Researcher: The target is ClpS, the adapter protein of the ATP-dependent Clp protease, and the site is a patch where loops meet helices. The binder is a nanobody, numbered sequentially rather than by an antibody scheme.

Target sequence: MHNYTNLAMEKTRTKPAKSELKKPSRFQVLLLNDDYTTMEFVIQVLQQFFDKTEESAYAIMLKVHIDGEGVCGIYSFDVAQTKISQVINFSRQNEQPLMCVIRELDLT

Starting nanobody: QLQLVESGGGLVQAGGSLRLSCTASGSAPLMGWFRQGPGKEREFVAYIFLKVGVKYYADSVKGRFTISRDNAKNTLYLQMNSLKSEDTAVYYCAAAQGNSISRKVWGKGTRVTVSS

This is the structural model for those sequences.
Amino acid sequence: MHNYTNLAMEKTRTKPAKSELKKPSRFQVLLLNDDYTTMEFVIQVLQQFFDKTEESAYAIMLKVHIDGEGVCGIYSFDVAQTKISQVINFSRQNEQPLMCVIRELDLT
Amino acid sequence: QLQLVESGGGLVQAGGSLRLSCTASGSAPLMGWFRQGPGKEREFVAYIFLKVGVKYYADSVKGRFTISRDNAKNTLYLQMNSLKSEDTAVYYCAAAQGNSISRKVWGKGTRVTVSS
Repeated sequence: MHNYTNLAMEKTRTKPAKSELKKPSRFQVLLLNDDYTTMEFVIQVLQQFFDKTEESAYAIMLKVHIDGEGVCGIYSFDVAQTKISQVINFSRQNEQPLMCVIRELDLT
Repeated sequence: QLQLVESGGGLVQAGGSLRLSCTASGSAPLMGWFRQGPGKEREFVAYIFLKVGVKYYADSVKGRFTISRDNAKNTLYLQMNSLKSEDTAVYYCAAAQGNSISRKVWGKGTRVTVSS
């Protein structure tokens, strides 16, 4: 019994990340501007749910303020949906009307 | 209501410098500058988050313009160096209204004309 064959197959199997799925569609998660959500709350959301540094969180919040929306990250569909649910639930628990939406990327 | 009064606009030759001031009647967490050139829409120039001092600039002004604040005088500055004819515009001071992420208070504007 040749154990080295099993080891090599396991390493090879784990190394070619499961690309058998169709090319993964990537999804932007965005925060939308509104008249009532506070800037401090947006910073908290970005740090807590999107792992942003303070500096990055301020940069994204500025884009929300100036452009009407800001990209928080790019994820697979399942992760993006989870992020949206977490942010919306957290926002409503804190009486903030902050909207969080998804946008599919057309890029390769 | 927060009030913003700009000053320091004028005529300047290309390559020159000018410093704009904006005096605020109160505090705001985010203040900055926008501008509107002839026949153009109002565009972002620079912002500063006063609590942390983080600054942001439009790509067209990076390296030439510097935003700053004198907290003691409640005054926002825009130092504009290496001015180009494309910088000709009415410059507006802006502040976030309260802690809102969308609402802004605007000054009346100050005109900057850059001659060739």

Modeller: Every structure and binding effect described here is computed, not measured. The target offers a polar loop, N33 to T38, beside a largely hydrophobic helical surface that includes M39, V42, Y58, M61, L62, V64, H65 and I66. Binder residues 99 to 103 run along the loop, while the binder's L30, Y47 and F49 lie against the helical surface.

Researcher: Each trial mutates the best design so far, the parent. What do I101V and S102G do?

Modeller: They give a large predicted gain, and this becomes the parent. Binder V101 keeps the backbone hydrogen bonds to target T37 and H65, but its packing shifts from N33 and D34 to the hydrophobic M61 and V64. Binder G102 gives up serine's bonds to target D35 and bonds backbone to backbone with D34. Glycine may let the loop settle more closely, though this trial cannot separate the mutations.

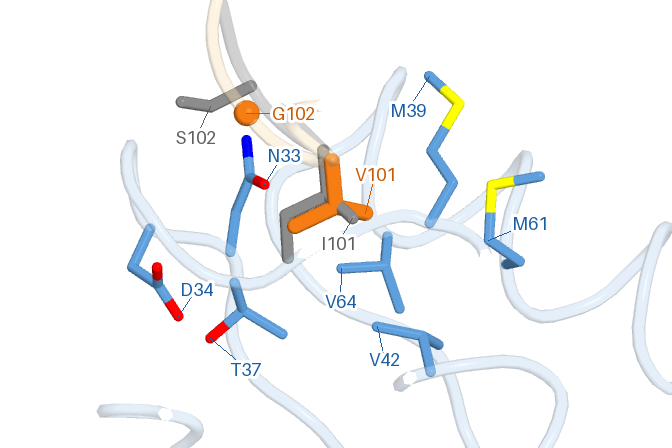
I101V and S102G near target N33, D34, T37, M61 and V64, with old side chains gray, new ones orange and target residues blue. Dashes in these pictures mark polar contacts in a single prediction; only those that persist from model to model count as bonds in the text.

Researcher: What about K55T with V101I?

Modeller: The predicted effect is neutral, so the parent stays. Binder position 55 has no lasting target contact with either residue. Isoleucine at 101 keeps valine's backbone bonds and still reaches target V42, M61 and V64. That pocket seems to accept either branched side chain, which hints that glycine matters more in the earlier gain.

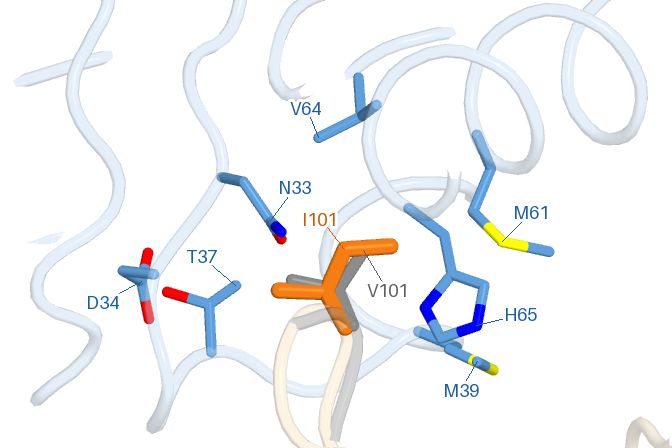
V101I among target T37, M39, M61, V64 and H65.

Researcher: How does G102R with R103Q fare?

Modeller: It is far inferior by the score and is dropped. In the parent, binder G102 hydrogen-bonds to target N33 and D34, and binder R103 rests against target D35. The variant cannot be placed reliably, so its contacts are unknown. Crowding at 102 and the removal of a positive charge at 103 are both possible causes.

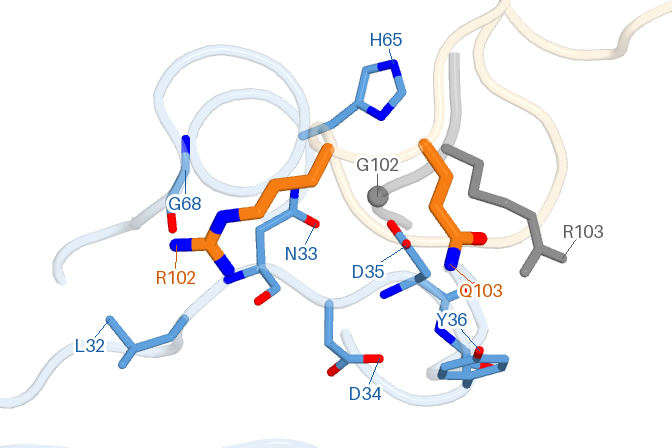
G102R and R103Q laid onto the parent's pose, near target N33, D34, D35 and H65.

Researcher: And replacing two tyrosines, Y47L and Y56L?

Modeller: That is a large predicted loss, and both tyrosines stay. Binder Y47 lies against target L62, H65 and I66 and hydrogen-bonds to H65, while binder Y56 touches L62. No trustworthy arrangement emerges for the variant. Leucine is shorter and lacks the ring and hydroxyl, so it may cover this helix poorly, but neither mutation can be singled out.

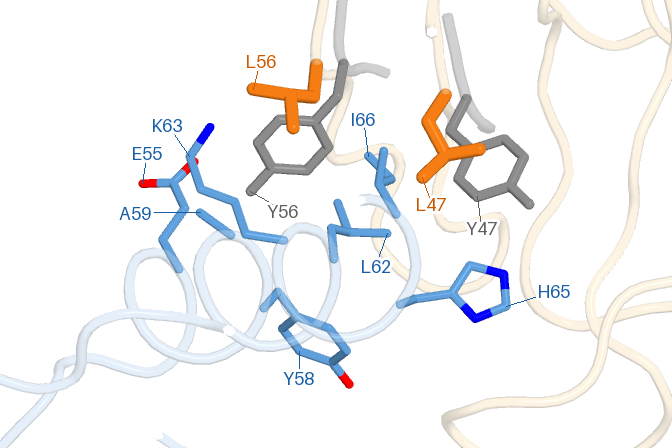
Y47L and Y56L beside target A59, L62, H65 and I66.

Researcher: What does V52T do by itself?

Modeller: Its predicted effect is positive, and T52 is carried forward. Threonine swaps a methyl for a hydroxyl at a binder position that has no steady hold on the target in either parent or variant. Elsewhere, binder L30 loses contact with target M39. The contacts do not explain this gain.

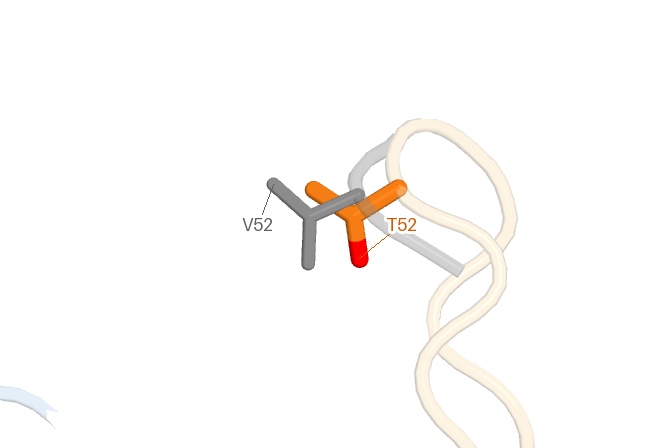
V52T, with no target residue near enough to draw.

Researcher: Suppose L30I is paired with G102T.

Modeller: By the score the pair is far inferior, so the parent stands. Binder L30 normally meets target L62 and H65, and binder G102 bonds to the target loop. The variant's placement is too uncertain to read. Both new residues branch close to the backbone, which could be awkward at either position.

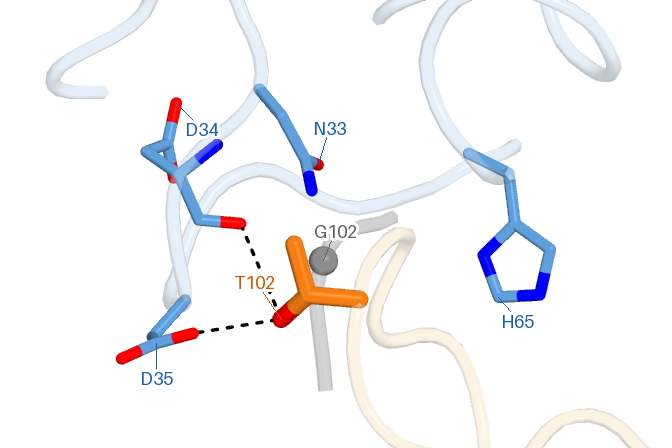
G102T near target N33, D34, D35 and H65.

Researcher: What happens with N99Y and R103M?

Modeller: The predicted effect is strongly negative, and neither is kept. In the parent, binder N99 pairs its backbone with that of target M39, and binder R103 touches target D35 and hydrogen-bonds to its backbone. Methionine's side chain cannot donate that bond, and tyrosine adds bulk, but without a dependable structure these remain guesses.

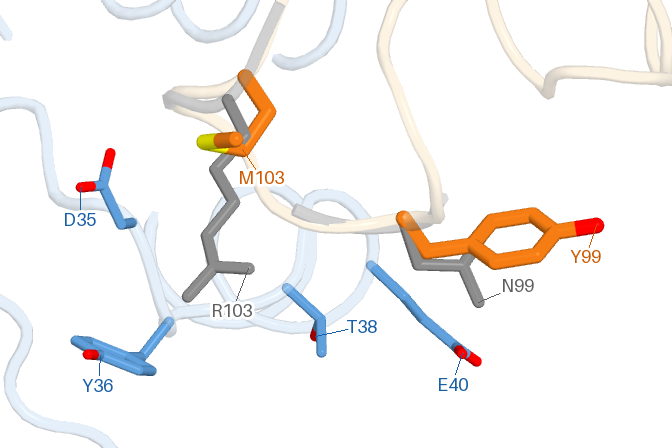
N99Y and R103M beside target D35, Y36, T38 and E40.

Researcher: And L30V with R103T?

Modeller: A large predicted loss follows, leaving the parent unchanged. Both mutations shorten binder side chains that reach the target, at L62 and H65 for position 30 and at D35 for position 103. Lost reach is a plausible cause, although the prediction settles on no clear binding mode.

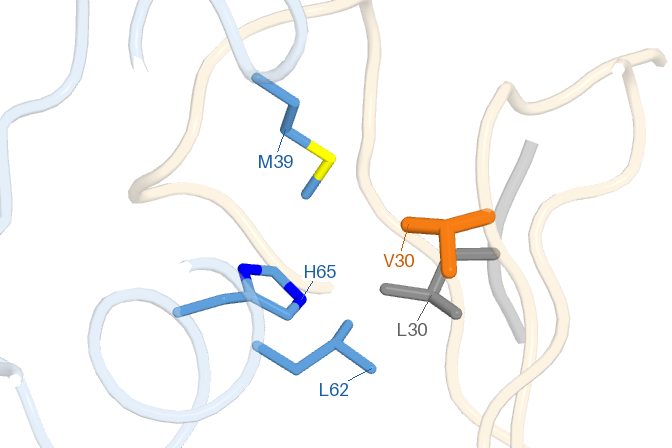
L30V near target M39, L62 and H65.

Researcher: How do A28S and L50I compare with the parent?

Modeller: This variant is superior by the score and becomes the parent. Neither position contacts the target consistently, before or after. Elsewhere, binder L30 and A96 pick up packing against target M39, and binder R103 trades its hydrogen bond to the backbone of target D35 for a salt bridge with that residue. The mutations may adjust the binder's loops indirectly, but their separate shares are unknown.

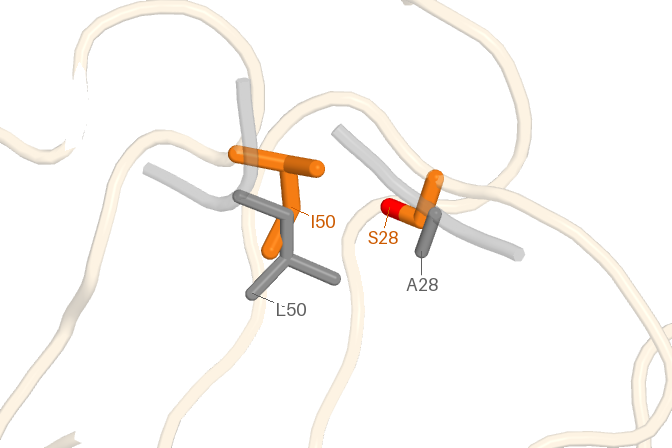
A28S and L50I, with no target residue close enough to show.

Researcher: What does L30I do alone?

Modeller: It brings a predicted loss, so leucine stays. Isoleucine still touches target M39 and H65 but no longer L62, and binder N99 loses its packing against target T38. Since leucine and isoleucine are equal in size, shape is the likely issue: leucine branches farther out, which may help it span this patch.

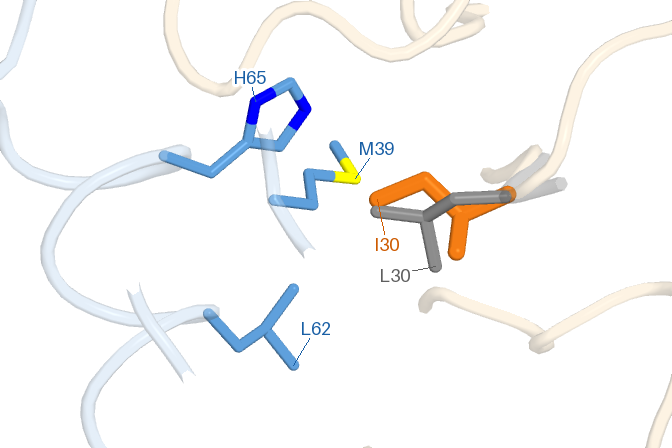
L30I beside target M39, L62 and H65.

Researcher: What about F49M together with R103E?

Modeller: The result is far inferior by the score and is set aside. Binder F49 covers target Y58, M61 and L62, whereas methionine reaches only Y58. Binder E103 still touches target D35, but the salt bridge is gone and two negative charges now sit together. Binder F34 also loses contact with target I66. Thinner packing and charge repulsion could each contribute.

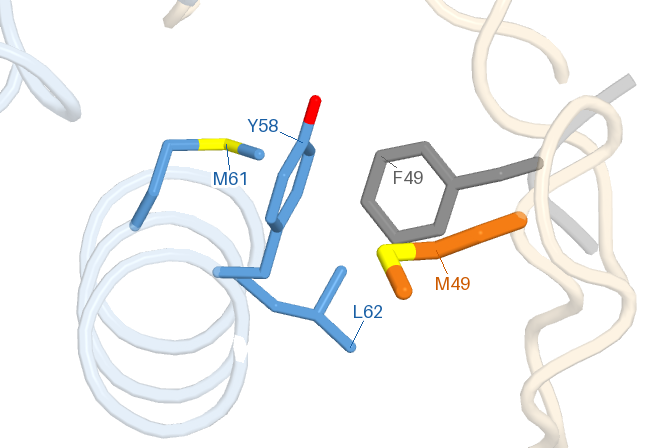
F49M against target Y58, M61 and L62.

Researcher: And G102R with R103S?

Modeller: That gives a large predicted loss, and the parent is retained. The variant has no reliable placement. It adds bulk where binder G102 meets target N33 and D34, and removes the arginine that pairs with target D35, so either change might be responsible.

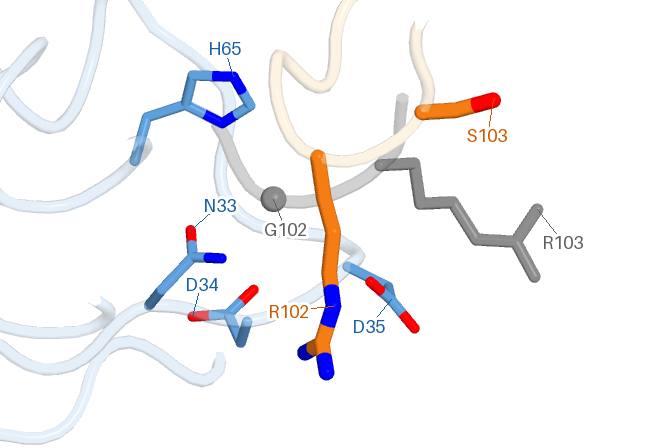
G102R and R103S near target N33, D34, D35 and H65.

Researcher: What if G102R is the only mutation?

Modeller: The predicted effect is strongly negative, so glycine stays. Binder R102 makes a salt bridge with target D35 and lies along the loop, but the backbone bond to target D34 disappears. Binder V101 loses its packing against target T37 and V42, and binder R103 its packing against D35. A new salt bridge apparently cannot pay for unseating the neighbours. This mutation could be enough to explain the losses in the pairs that contain it.

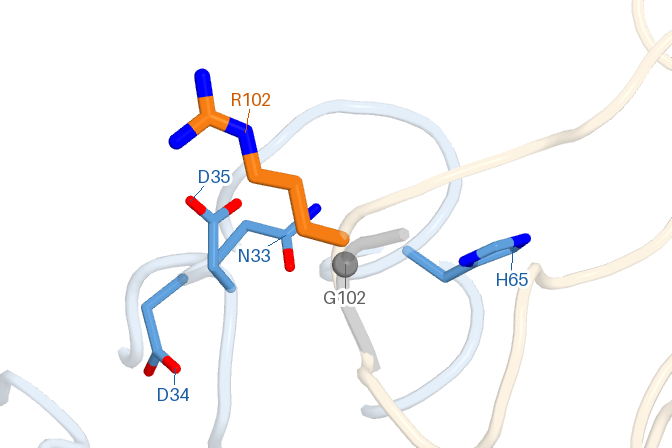
G102R beside target N33, D34, D35 and H65.

Researcher: How does G102M fare?

Modeller: It is far inferior by the score and is not kept. Binder M102 takes on V101's former role, bonding through its backbone to target T37 and H65 and packing against M39, V42, M61 and V64. Binder S100 replaces N99 as the backbone partner of target M39, and binder L30 loses target H65. The binder loop appears to slip by one residue, filling the pocket at the expense of the original alignment.

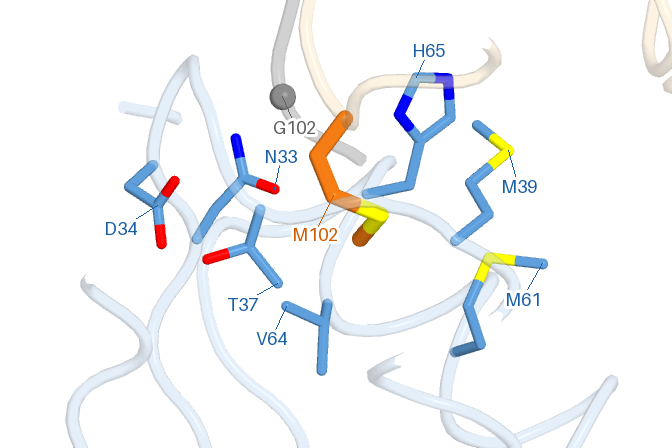
G102M among target N33, D34, T37, M39, M61 and V64.

Researcher: And G102S, which restores the starting residue?

Modeller: Serine is a predicted loss, milder than arginine or methionine, and the parent stands. It hydrogen-bonds to target D34 and D35, but glycine's backbone bonds to N33 and D34 are lost, as is the salt bridge from binder R103 to target D35. Even a small side chain seems to disturb the backbone fit, which supports a role for S102G in the first gain.

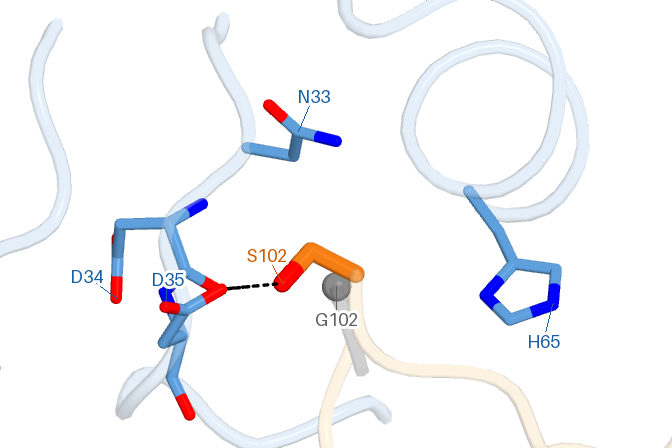
G102S near target N33, D34, D35 and H65.

Researcher: What does R103K do?

Modeller: It is about level by the score, so arginine remains. Lysine still rests against target D35, though without the salt bridge. That particular bridge therefore looks dispensable, and a long, positive side chain near the aspartate may be sufficient.

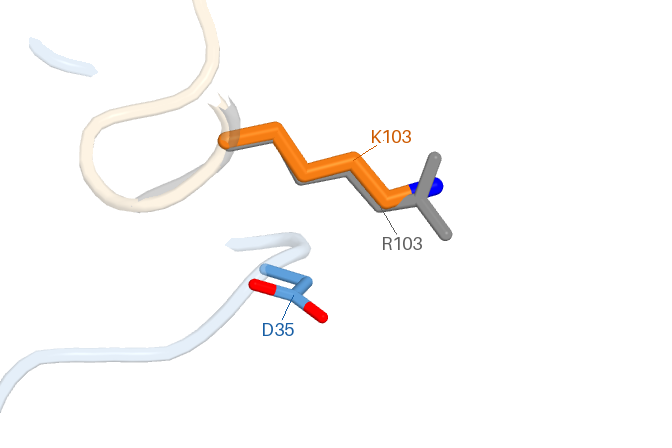
R103K beside target D35.

Researcher: What about A96L?

Modeller: The predicted effect is negative, and alanine stays. Binder A96 sits against target M39, whereas leucine only grazes M39 and H65. Binder L30 loses both of those target residues, and binder V101 loses M39. The larger side chain probably props apart surfaces that otherwise fit.

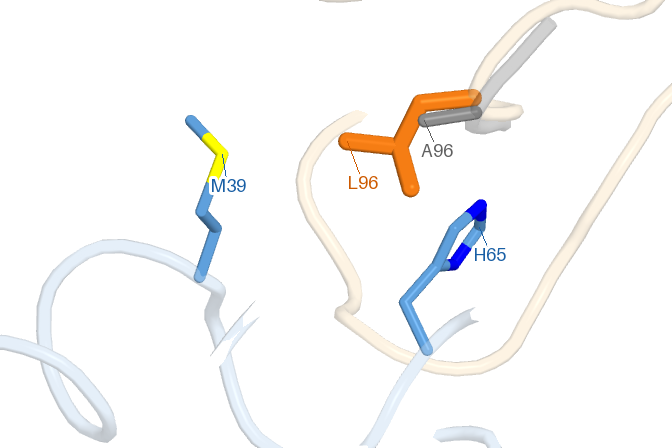
A96L near target M39 and H65.

Researcher: Which design is best overall?

Modeller: It is the one carrying A28S, L50I, V52T, I101V and S102G. It is far superior to the start by the score, and its interface is predicted with confidence.

Final nanobody: QLQLVESGGGLVQAGGSLRLSCTASGSSPLMGWFRQGPGKEREFVAYIFIKTGVKYYADSVKGRFTISRDNAKNTLYLQMNSLKSEDTAVYYCAAAQGNSVGRKVWGKGTRVTVSS

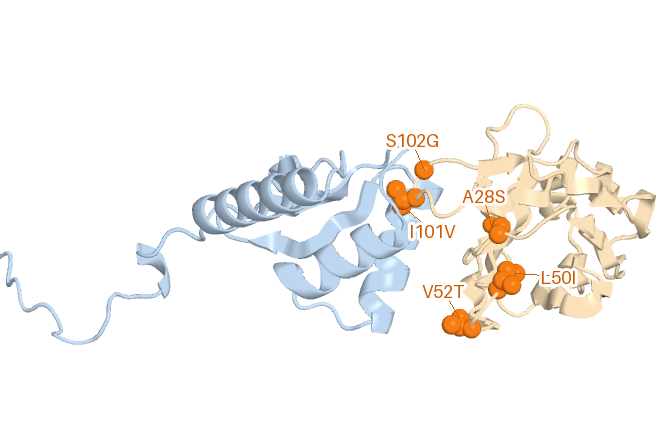
The whole final complex, with the target pale blue, the binder pale orange and side chains that differ from the start as orange spheres.

Researcher: What does this target want from a binder?

Modeller: The predictions favor a binder loop whose backbone, at positions 99, 101 and 102, hydrogen-bonds to target N33, D34, T37, M39 and H65. Glycine is preferred at binder 102, and valine, or apparently isoleucine, at 101 fills the hydrophobic pocket. Arginine or lysine at binder 103 suits target D35, although the other substitutions there are seen only alongside a second mutation.

Around target M39, the predictions favor leucine at binder 30 and a small alanine at 96. They also favor keeping the binder's aromatic Y47, F49 and Y56 against the target helix from Y58 to I66, on evidence from paired mutations. Binder T52 and the S28 and I50 pair bring predicted gains without steady contact. The things to avoid are a side chain at 102, especially a large one, bulk at 96, branching near the backbone at 30 and, probably, giving up the positive charge at 103.